The target was the cysteine-rich VLP from Bacillales.

Target sequence: MTCKGCLETVHYTKEEVHALVEEQLLFEENLVDEATYQNRLDECEKCPHLQYETTCGFCGCFVAFRAKLADKECPSPENKRWYKKKGVT

Starting nanobody binder, numbered sequentially along the chain: QVQLQESGGGLVQAGGSLRLSCTASGRTDLTRYMGWFRQAPGKEREFVATVRWYDGRTDYADSVKGRFTISRDNAKNTVYLQMNSLKPEDTAVYYCAANLLFSSRSVSDVAYWGQGTQVTVSS

Modelled complex:
Amino acid sequence: MTCKGCLETVHYTKEEVHALVEEQLLFEENLVDEATYQNRLDECEKCPHLQYETTCGFCGCFVAFRAKLADKECPSPENKRWYKKKGVT
Amino acid sequence: QVQLQESGGGLVQAGGSLRLSCTASGRTDLTRYMGWFRQAPGKEREFVATVRWYDGRTDYADSVKGRFTISRDNAKNTVYLQMNSLKPEDTAVYYCAANLLFSSRSVSDVAYWGQGTQVTVSS
Repeated sequence: MTCKGCLETVHYTKEEVHALVEEQLLFEENLVDEATYQNRLDECEKCPHLQYETTCGFCGCFVAFRAKLADKECPSPENKRWYKKKGVT
Repeated sequence: QVQLQESGGGLVQAGGSLRLSCTASGRTDLTRYMGWFRQAPGKEREFVATVRWYDGRTDYADSVKGRFTISRDNAKNTVYLQMNSLKPEDTAVYYCAANLLFSSRSVSDVAYWGQGTQVTVSS
């Protein structure tokens, strides 16, 4: 284990990442709706800075976690692919 | 946990057709892609086709383009693989696969596997 959030995905299977994300989301209250979540994930899928198919290269966070949070936006400094939204949870 | 059950395999003559089905239970919004891989005796498991669940976007291995069609039925939580113009080299165990989040042609990126169904194409 080295860096929280950025290199830990190298040590996890996709199933383990899924479980970690679902567990962490239980404590979050301000989530986007299903359509918004899927659209944000589509943008992350197209992004050349997606690492290990799990992690954003700009912030080092699991995209499956960050993209569900209404108060967050794409962390790209110049070409943000998605923006903050009003939560629906 | 996603559970996948394949059906529809069997023996067919070259040039023939088969339709495989895979029923999923326990799918969530993180299970965004479903598809098929296959494994011939003595060979590595290889990508065949995938479909993005929420909008139906598809991708195919070059070896099956134009002959195989993947589709899904939201109401039945089922993915289909229509296999036409079958060749002896299509003989393999076919595995239903579900990916977490993103499409990949790599076996190592699949999150959930079915148990497989045998397809045998005789010459």

All structures and effects described here were computed, and none rests on a binding measurement.

## Variant 1: Y112N

The starting design served as the first lead. Its Tyr112, in CDR3, lay against target Glu15 and hydrogen-bonded to target His18. The Y112N substitution was predicted to be roughly neutral with respect to affinity. Asn112 only grazed Glu15, and binder Asp29 lost a backbone hydrogen bond to target Gln38. The tyrosine's contacts therefore appeared dispensable, but with no gain, the lead was unchanged.

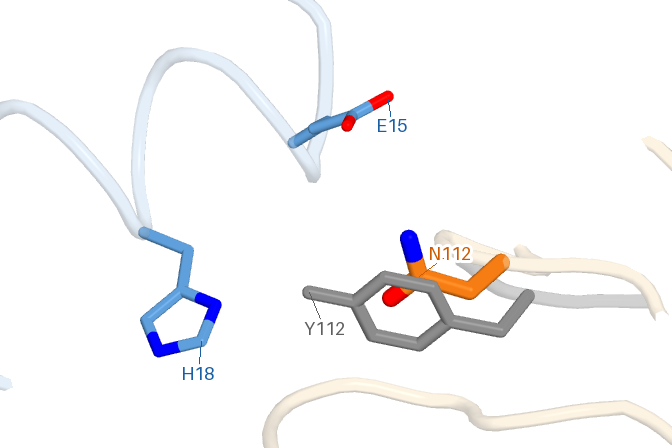
Y112N beside target Glu15 and His18, with the old side chain in gray, the new one in orange and target residues in blue. Only one of the repeated predictions is pictured each time, with dashes for its possible hydrogen bonds; only those that persist from model to model count as bonds in the text.

## Variant 2: L101Y

Binder Leu101, in CDR3, made nonpolar contact with target Leu41 and Ala64. For L101Y, the model expected binding to hold. The tyrosine kept Ala64 but exchanged Leu41 for packing and a hydrogen bond with target His18. Binder Ser104 and Asp109 picked up contacts with target Glu53, while binder Asp29 let go of target Tyr37, Gln38 and Lys68. Gains and losses may have cancelled, and leucine was retained.

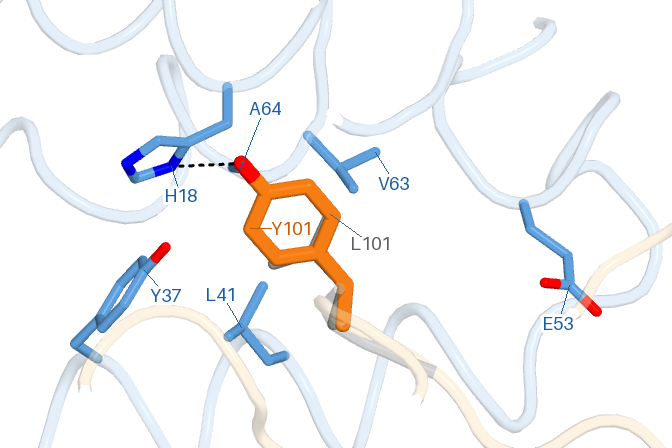
L101Y among target His18, Tyr37, Leu41, Glu53, Val63 and Ala64.

## Variant 3: R32Y

Binder Arg32, in CDR1, formed salt bridges with Asp42 and Glu45 on a target helix, hydrogen-bonded to Gln38, and rested against Gln38 and Leu41. R32Y left the binder's predicted hold on the target far looser than that of the current lead. The variant could not be placed reliably, so its contacts were unknown. Tyrosine offers bulk and a hydroxyl group, but this acidic patch probably required a positive charge.

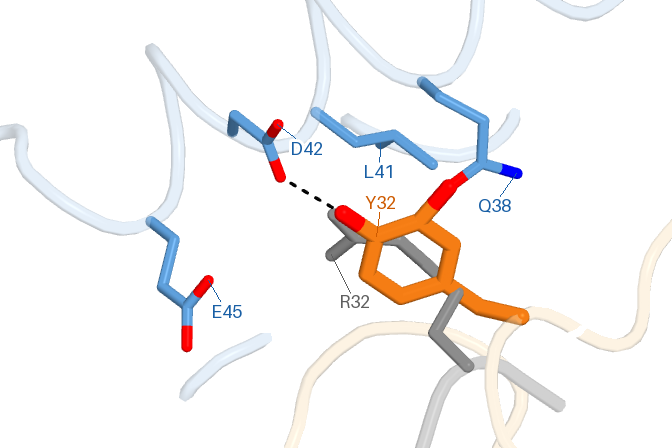
R32Y with target Gln38, Leu41, Asp42 and Glu45.

## Variant 4: R52G

In CDR2, binder Arg52 also formed a salt bridge with target Asp42. After R52G, the binder was expected to bind more loosely, and no dependable binding geometry emerged. Removing the side chain took away a charged partner for Asp42, which was the likely cost.

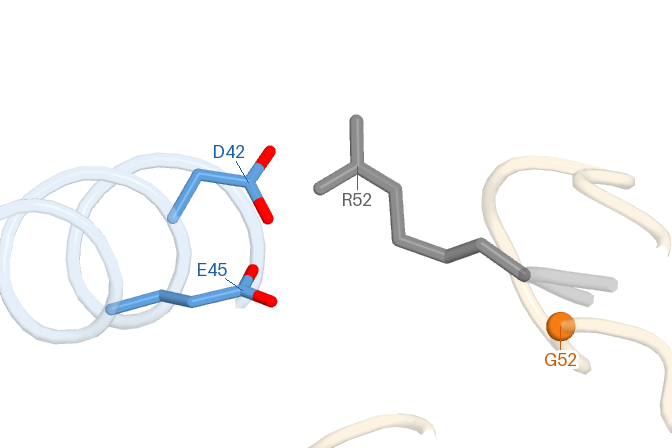
R52G near target Asp42 and Glu45.

## Variant 5: Y33A

Binder Tyr33, in CDR1, leaned on target Glu45 and hydrogen-bonded to it. The Y33A variant was predicted to bind less strongly, and its position on the target was uncertain. A methyl group could presumably replace neither the ring's surface nor the hydroxyl's hydrogen bond.

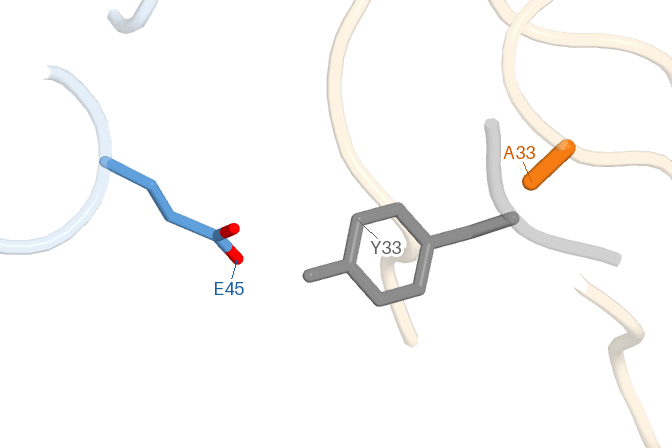
Y33A and target Glu45.

## Variant 6: Y33D

The next mutation replaced the same binder tyrosine, the partner of target Glu45, with aspartate. The Y33D substitution reduced predicted affinity, again without a trustworthy model of the complex. Repulsion from Glu45 was possible, but since uncharged alanine also fared worse, loss of the tyrosine was the simpler inference.

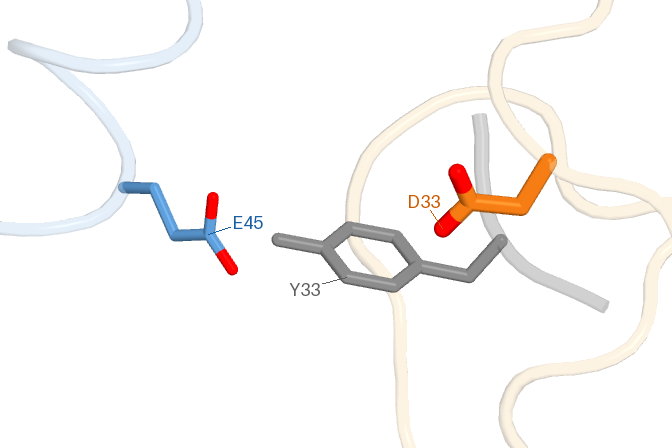
Y33D and target Glu45.

## Variant 7: D29Y

Binder Asp29, in CDR1, had mixed surroundings. It formed a salt bridge with target Lys68, touched Tyr37 and made a backbone hydrogen bond to Gln38, yet lay near the like charges of Glu22 and Glu34. For D29Y, the model expected binding to fall.

Tyr29 hydrogen-bonded to target Glu22, and binder Arg27 formed a salt bridge with that residue. The aspartate's contacts vanished, however, as did binder Leu30's contact with target Tyr37 and binder Tyr54's hydrogen bond to target Asp42. These combined losses seemed to outweigh any relief from repulsion.

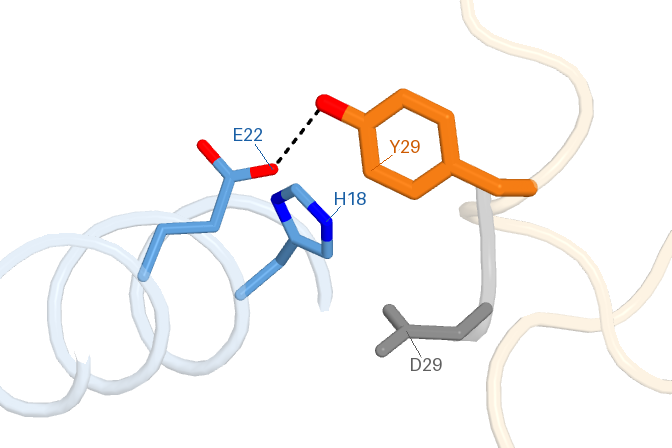
D29Y with target His18 and Glu22, the old binder superimposed on the new pose.

## Variant 8: R52V

Here valine replaced binder Arg52, the salt-bridge partner of target Asp42. R52V loosened the predicted hold relative to the current lead. Val52 made no lasting contact with the target. Binder Arg57 paired with Asp42 instead, and binder Asp29 lost its contacts with target Tyr37, Gln38 and Lys68. Together with the glycine variant, this suggested that position 52 needed a long, positive side chain, for which a nearby arginine could not fully substitute.

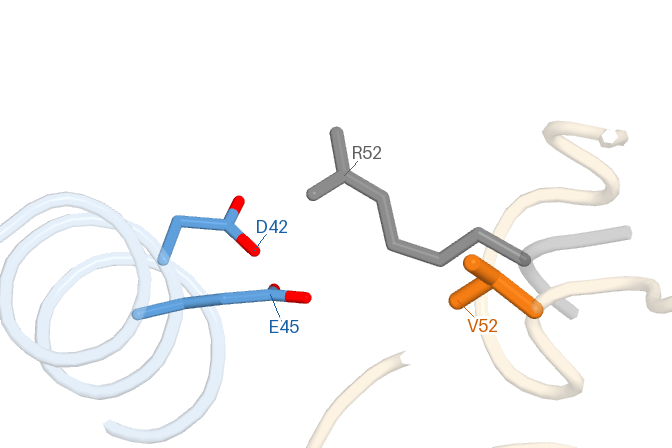
R52V near target Asp42 and Glu45.

## Variant 9: Y54P

Binder Tyr54, in CDR2, covered target Gln38 and Asp42 and hydrogen-bonded to the latter. After Y54P, the binder was expected to bind more loosely. Proline still touched Gln38 but no longer reached Asp42. Its lack of a hydrogen-bond donor was a plausible cause, although its rigid backbone may also have strained the loop.

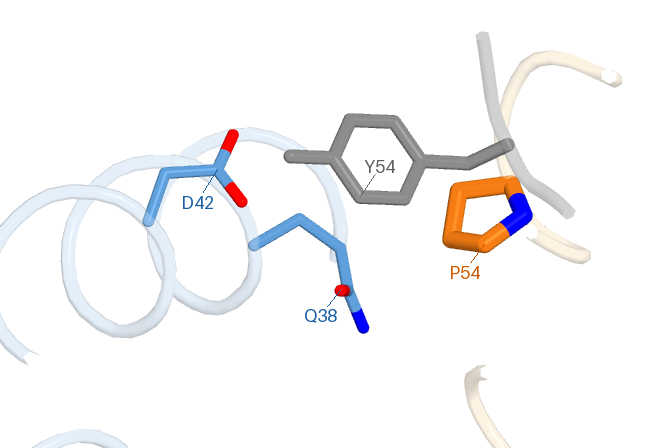
Y54P against target Gln38 and Asp42.

## Variant 10: T28Y

Binder Thr28, in CDR1, only brushed target His18. The T28Y variant was predicted to bind less strongly. The larger ring found no stable partner. Binder Arg27 gained a salt bridge with target Glu22, while binder Asp29 parted from target Tyr37, Gln38 and Lys68. Because L101Y had tolerated the same Asp29 losses, the contacts did not clearly explain the decline.

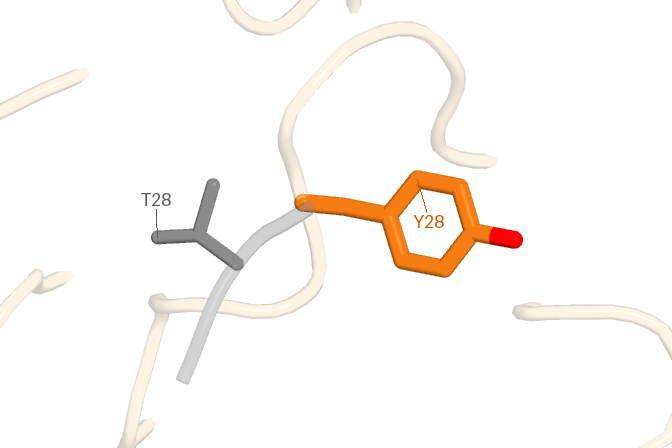
T28Y, with the old binder superimposed on the new pose and no target residue close enough to draw.

## Variant 11: Y33G

Glycine removed the entire side chain of binder Tyr33, which had packed and hydrogen-bonded against target Glu45. The Y33G substitution lowered predicted affinity. Gly33 had no persistent target contact, and binder Asp29 again disengaged. Binder Arg27, Leu100 and Leu101 newly touched target Glu22, Val17 and Thr54, respectively, but apparently did not compensate. Every replacement at position 33 thus pointed to the value of the tyrosine.

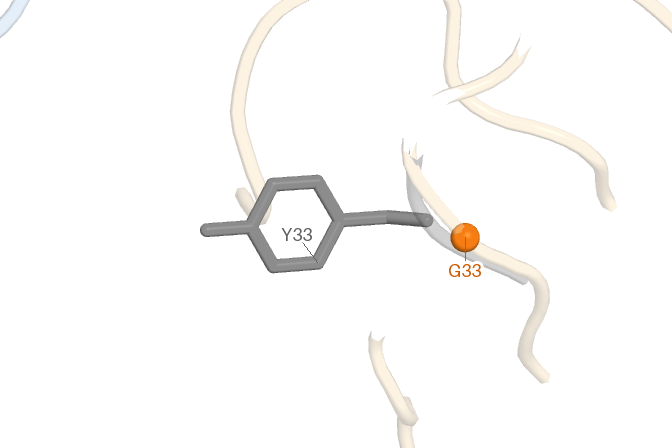
Y33G, with the old binder superimposed on the new pose and no target residue within drawing range.

## Variant 12: L100N

Binder Leu100, in CDR3, sat against Lys14 and His18, about one turn apart on a target helix. For L100N, the model expected binding to weaken. Asn100 kept only His18, and binder Asp29 lost its contacts with target Tyr37, Gln38 and Lys68. A polar amide was probably a poorer match than leucine for the hydrocarbon portion of the lysine side chain.

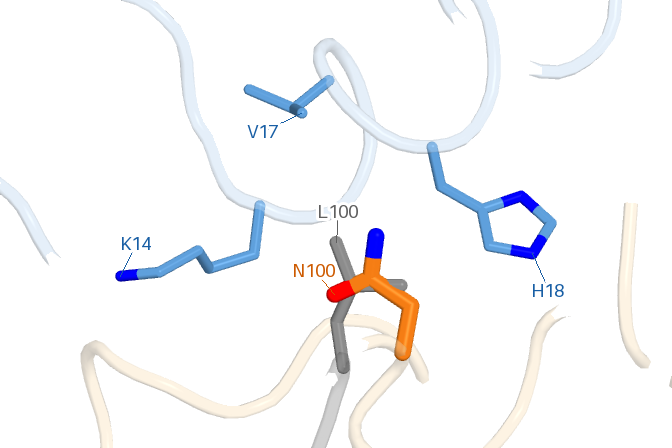
L100N beside target Lys14, Val17 and His18.

## Variant 13: L30K

Binder Leu30, in CDR1, touched target His18, Glu22 and Tyr37. L30K left the predicted hold about as it was. Lys30 gave up His18 and Tyr37 but formed a salt bridge with Glu22, as did binder Arg27. Binder Tyr112 gained a hydrogen bond to target Glu15, whereas binder Asp29 lost its favorable contacts. The new polar interactions seemed only to offset the losses, and the lead kept leucine.

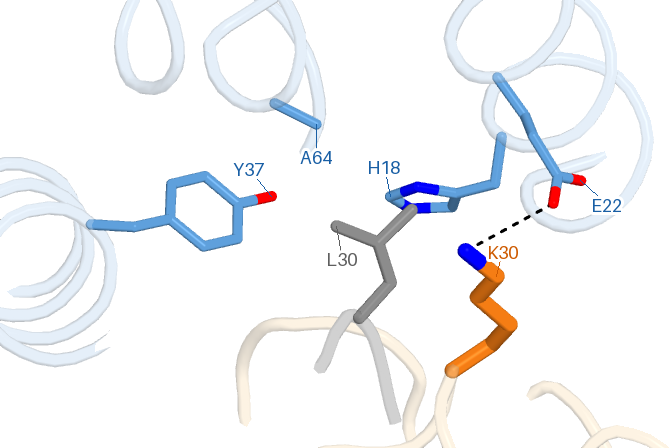
L30K among target His18, Glu22, Tyr37 and Ala64.

## Variant 14: S103E

Binder Ser103, in CDR3, made a backbone hydrogen bond to target Glu45. After S103E, the binder was expected to bind much as before. The bond survived, and the new negative charge near Glu45 carried no evident penalty. A main-chain interaction can often tolerate a different side chain, which probably explained the result. The mutation was not adopted.

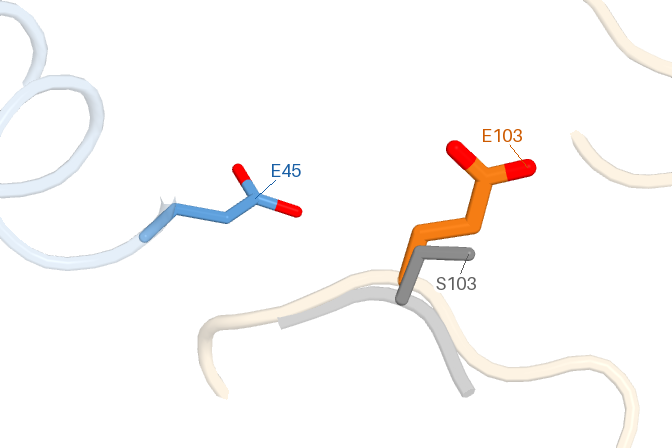
S103E and target Glu45.

## Variant 15: R32E

This mutation reversed the charge of binder Arg32, which had bridged target Asp42 and Glu45 and contacted Gln38 and Leu41. The R32E variant was predicted to bind far less strongly, and no credible arrangement of the complex was found. Glutamate would be repelled by the acidic patch, but uncharged tyrosine had also caused a large decline. Loss of the arginine was therefore the likely common cause.

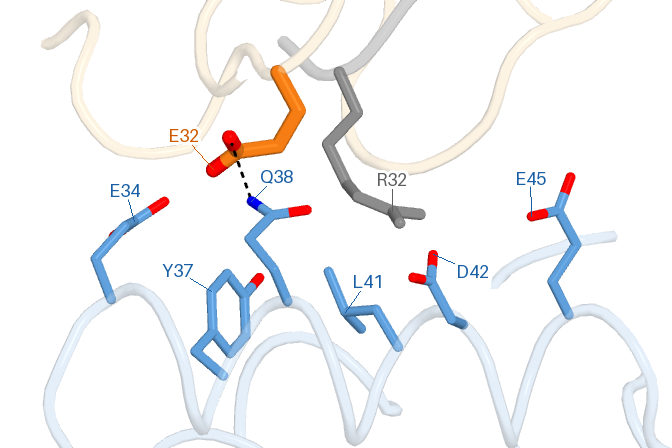
R32E with target Glu34, Tyr37, Gln38, Leu41, Asp42 and Glu45.

## Variant 16: L100I

Binder Leu100, which rested on target Lys14 and His18, was exchanged for its isomer. The L100I substitution enhanced predicted affinity, and this variant became the current lead. Ile100 kept those contacts and added target Val17, while binder Leu101 reached target Thr54. Isoleucine branches closer to the backbone than leucine and may have fitted the helix better. Taken with L100N, the result suggested that both hydrophobicity and shape mattered here.

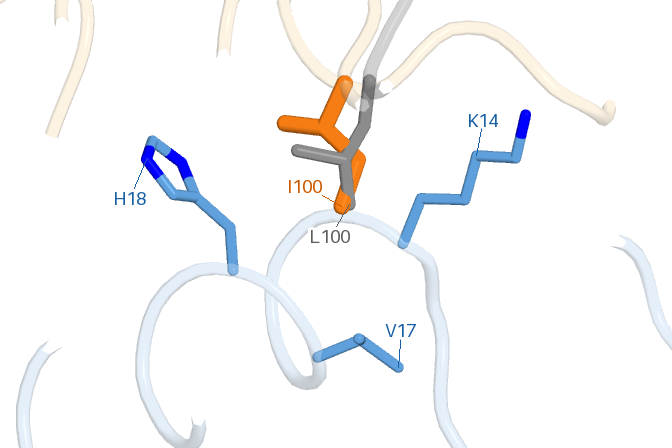
L100I beside target Lys14, Val17 and His18.

## Variant 17: Y54H

In the lead carrying Ile100, histidine replaced binder Tyr54, which lay over target Gln38 and Asp42 and hydrogen-bonded to Asp42. For Y54H, the model expected binding to rise sharply, and the mutation was carried forward.

His54 preserved the tyrosine's contacts. Binder Thr28 settled against target His18, binder Arg52 packed against target Asp42, and binder Asp29 shifted away from target Glu22 but remained near Glu34. Binder Leu101 and Phe102 lost touch with target Thr54 and Cys44, respectively. Unlike proline, histidine could still donate a hydrogen bond, and its smaller ring may have allowed a closer fit. The contacts alone did not account for so large a gain.

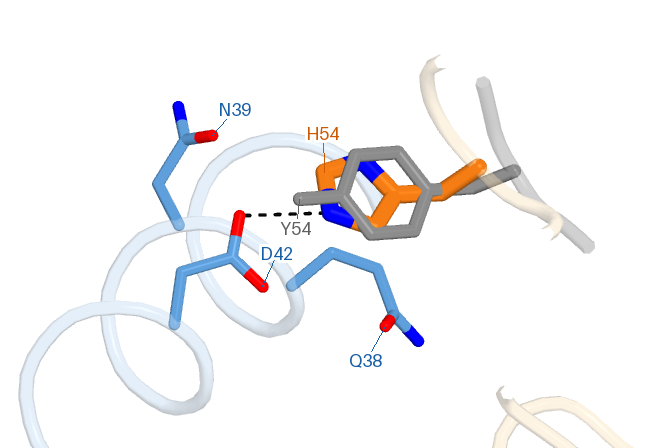
Y54H with target Gln38, Asn39 and Asp42.

## What the predictions favored

The best design combined L100I and Y54H. It had a confidently modelled interface and was predicted to bind far more strongly than the starting nanobody.

Final sequence: QVQLQESGGGLVQAGGSLRLSCTASGRTDLTRYMGWFRQAPGKEREFVATVRWHDGRTDYADSVKGRFTISRDNAKNTVYLQMNSLKPEDTAVYYCAANILFSSRSVSDVAYWGQGTQVTVSS

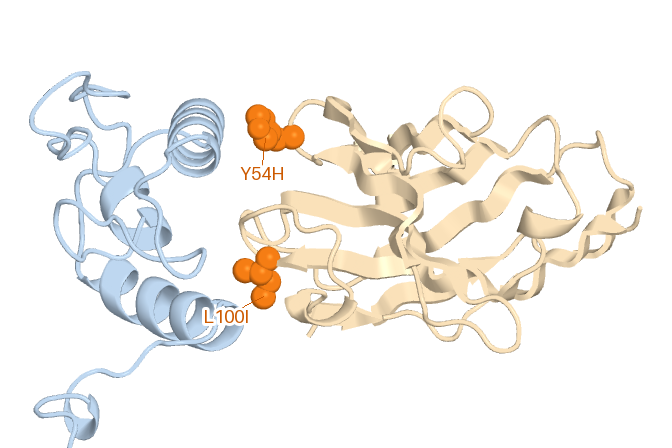
The final complex, with the target in pale blue, the binder in pale orange and side chains that differ from the start as orange spheres.

The predictions centered on the target helix bearing Gln38, Leu41, Asp42 and Glu45. They favored positive charge from binder Arg32 and Arg52, a hydrogen-bonding ring from Tyr33 against Glu45, and a compact hydrogen-bond donor, His54, against Asp42. On the target helix bearing Lys14 and His18, they favored a branched hydrophobic residue at binder position 100, with isoleucine ahead of leucine. Binder Phe102 contacted target Leu41, Glu45, Leu50, Glu53 and Val63, but it was never mutated, so its contribution remained untested.

Binder positions 30, 101, 103 and 112 each tolerated the substitution tried. The predictions argued most strongly against replacing Arg32. They also disfavored removing the charge at position 52, shortening Tyr33, and introducing proline at 54, asparagine at 100, or tyrosine at 28 or 29.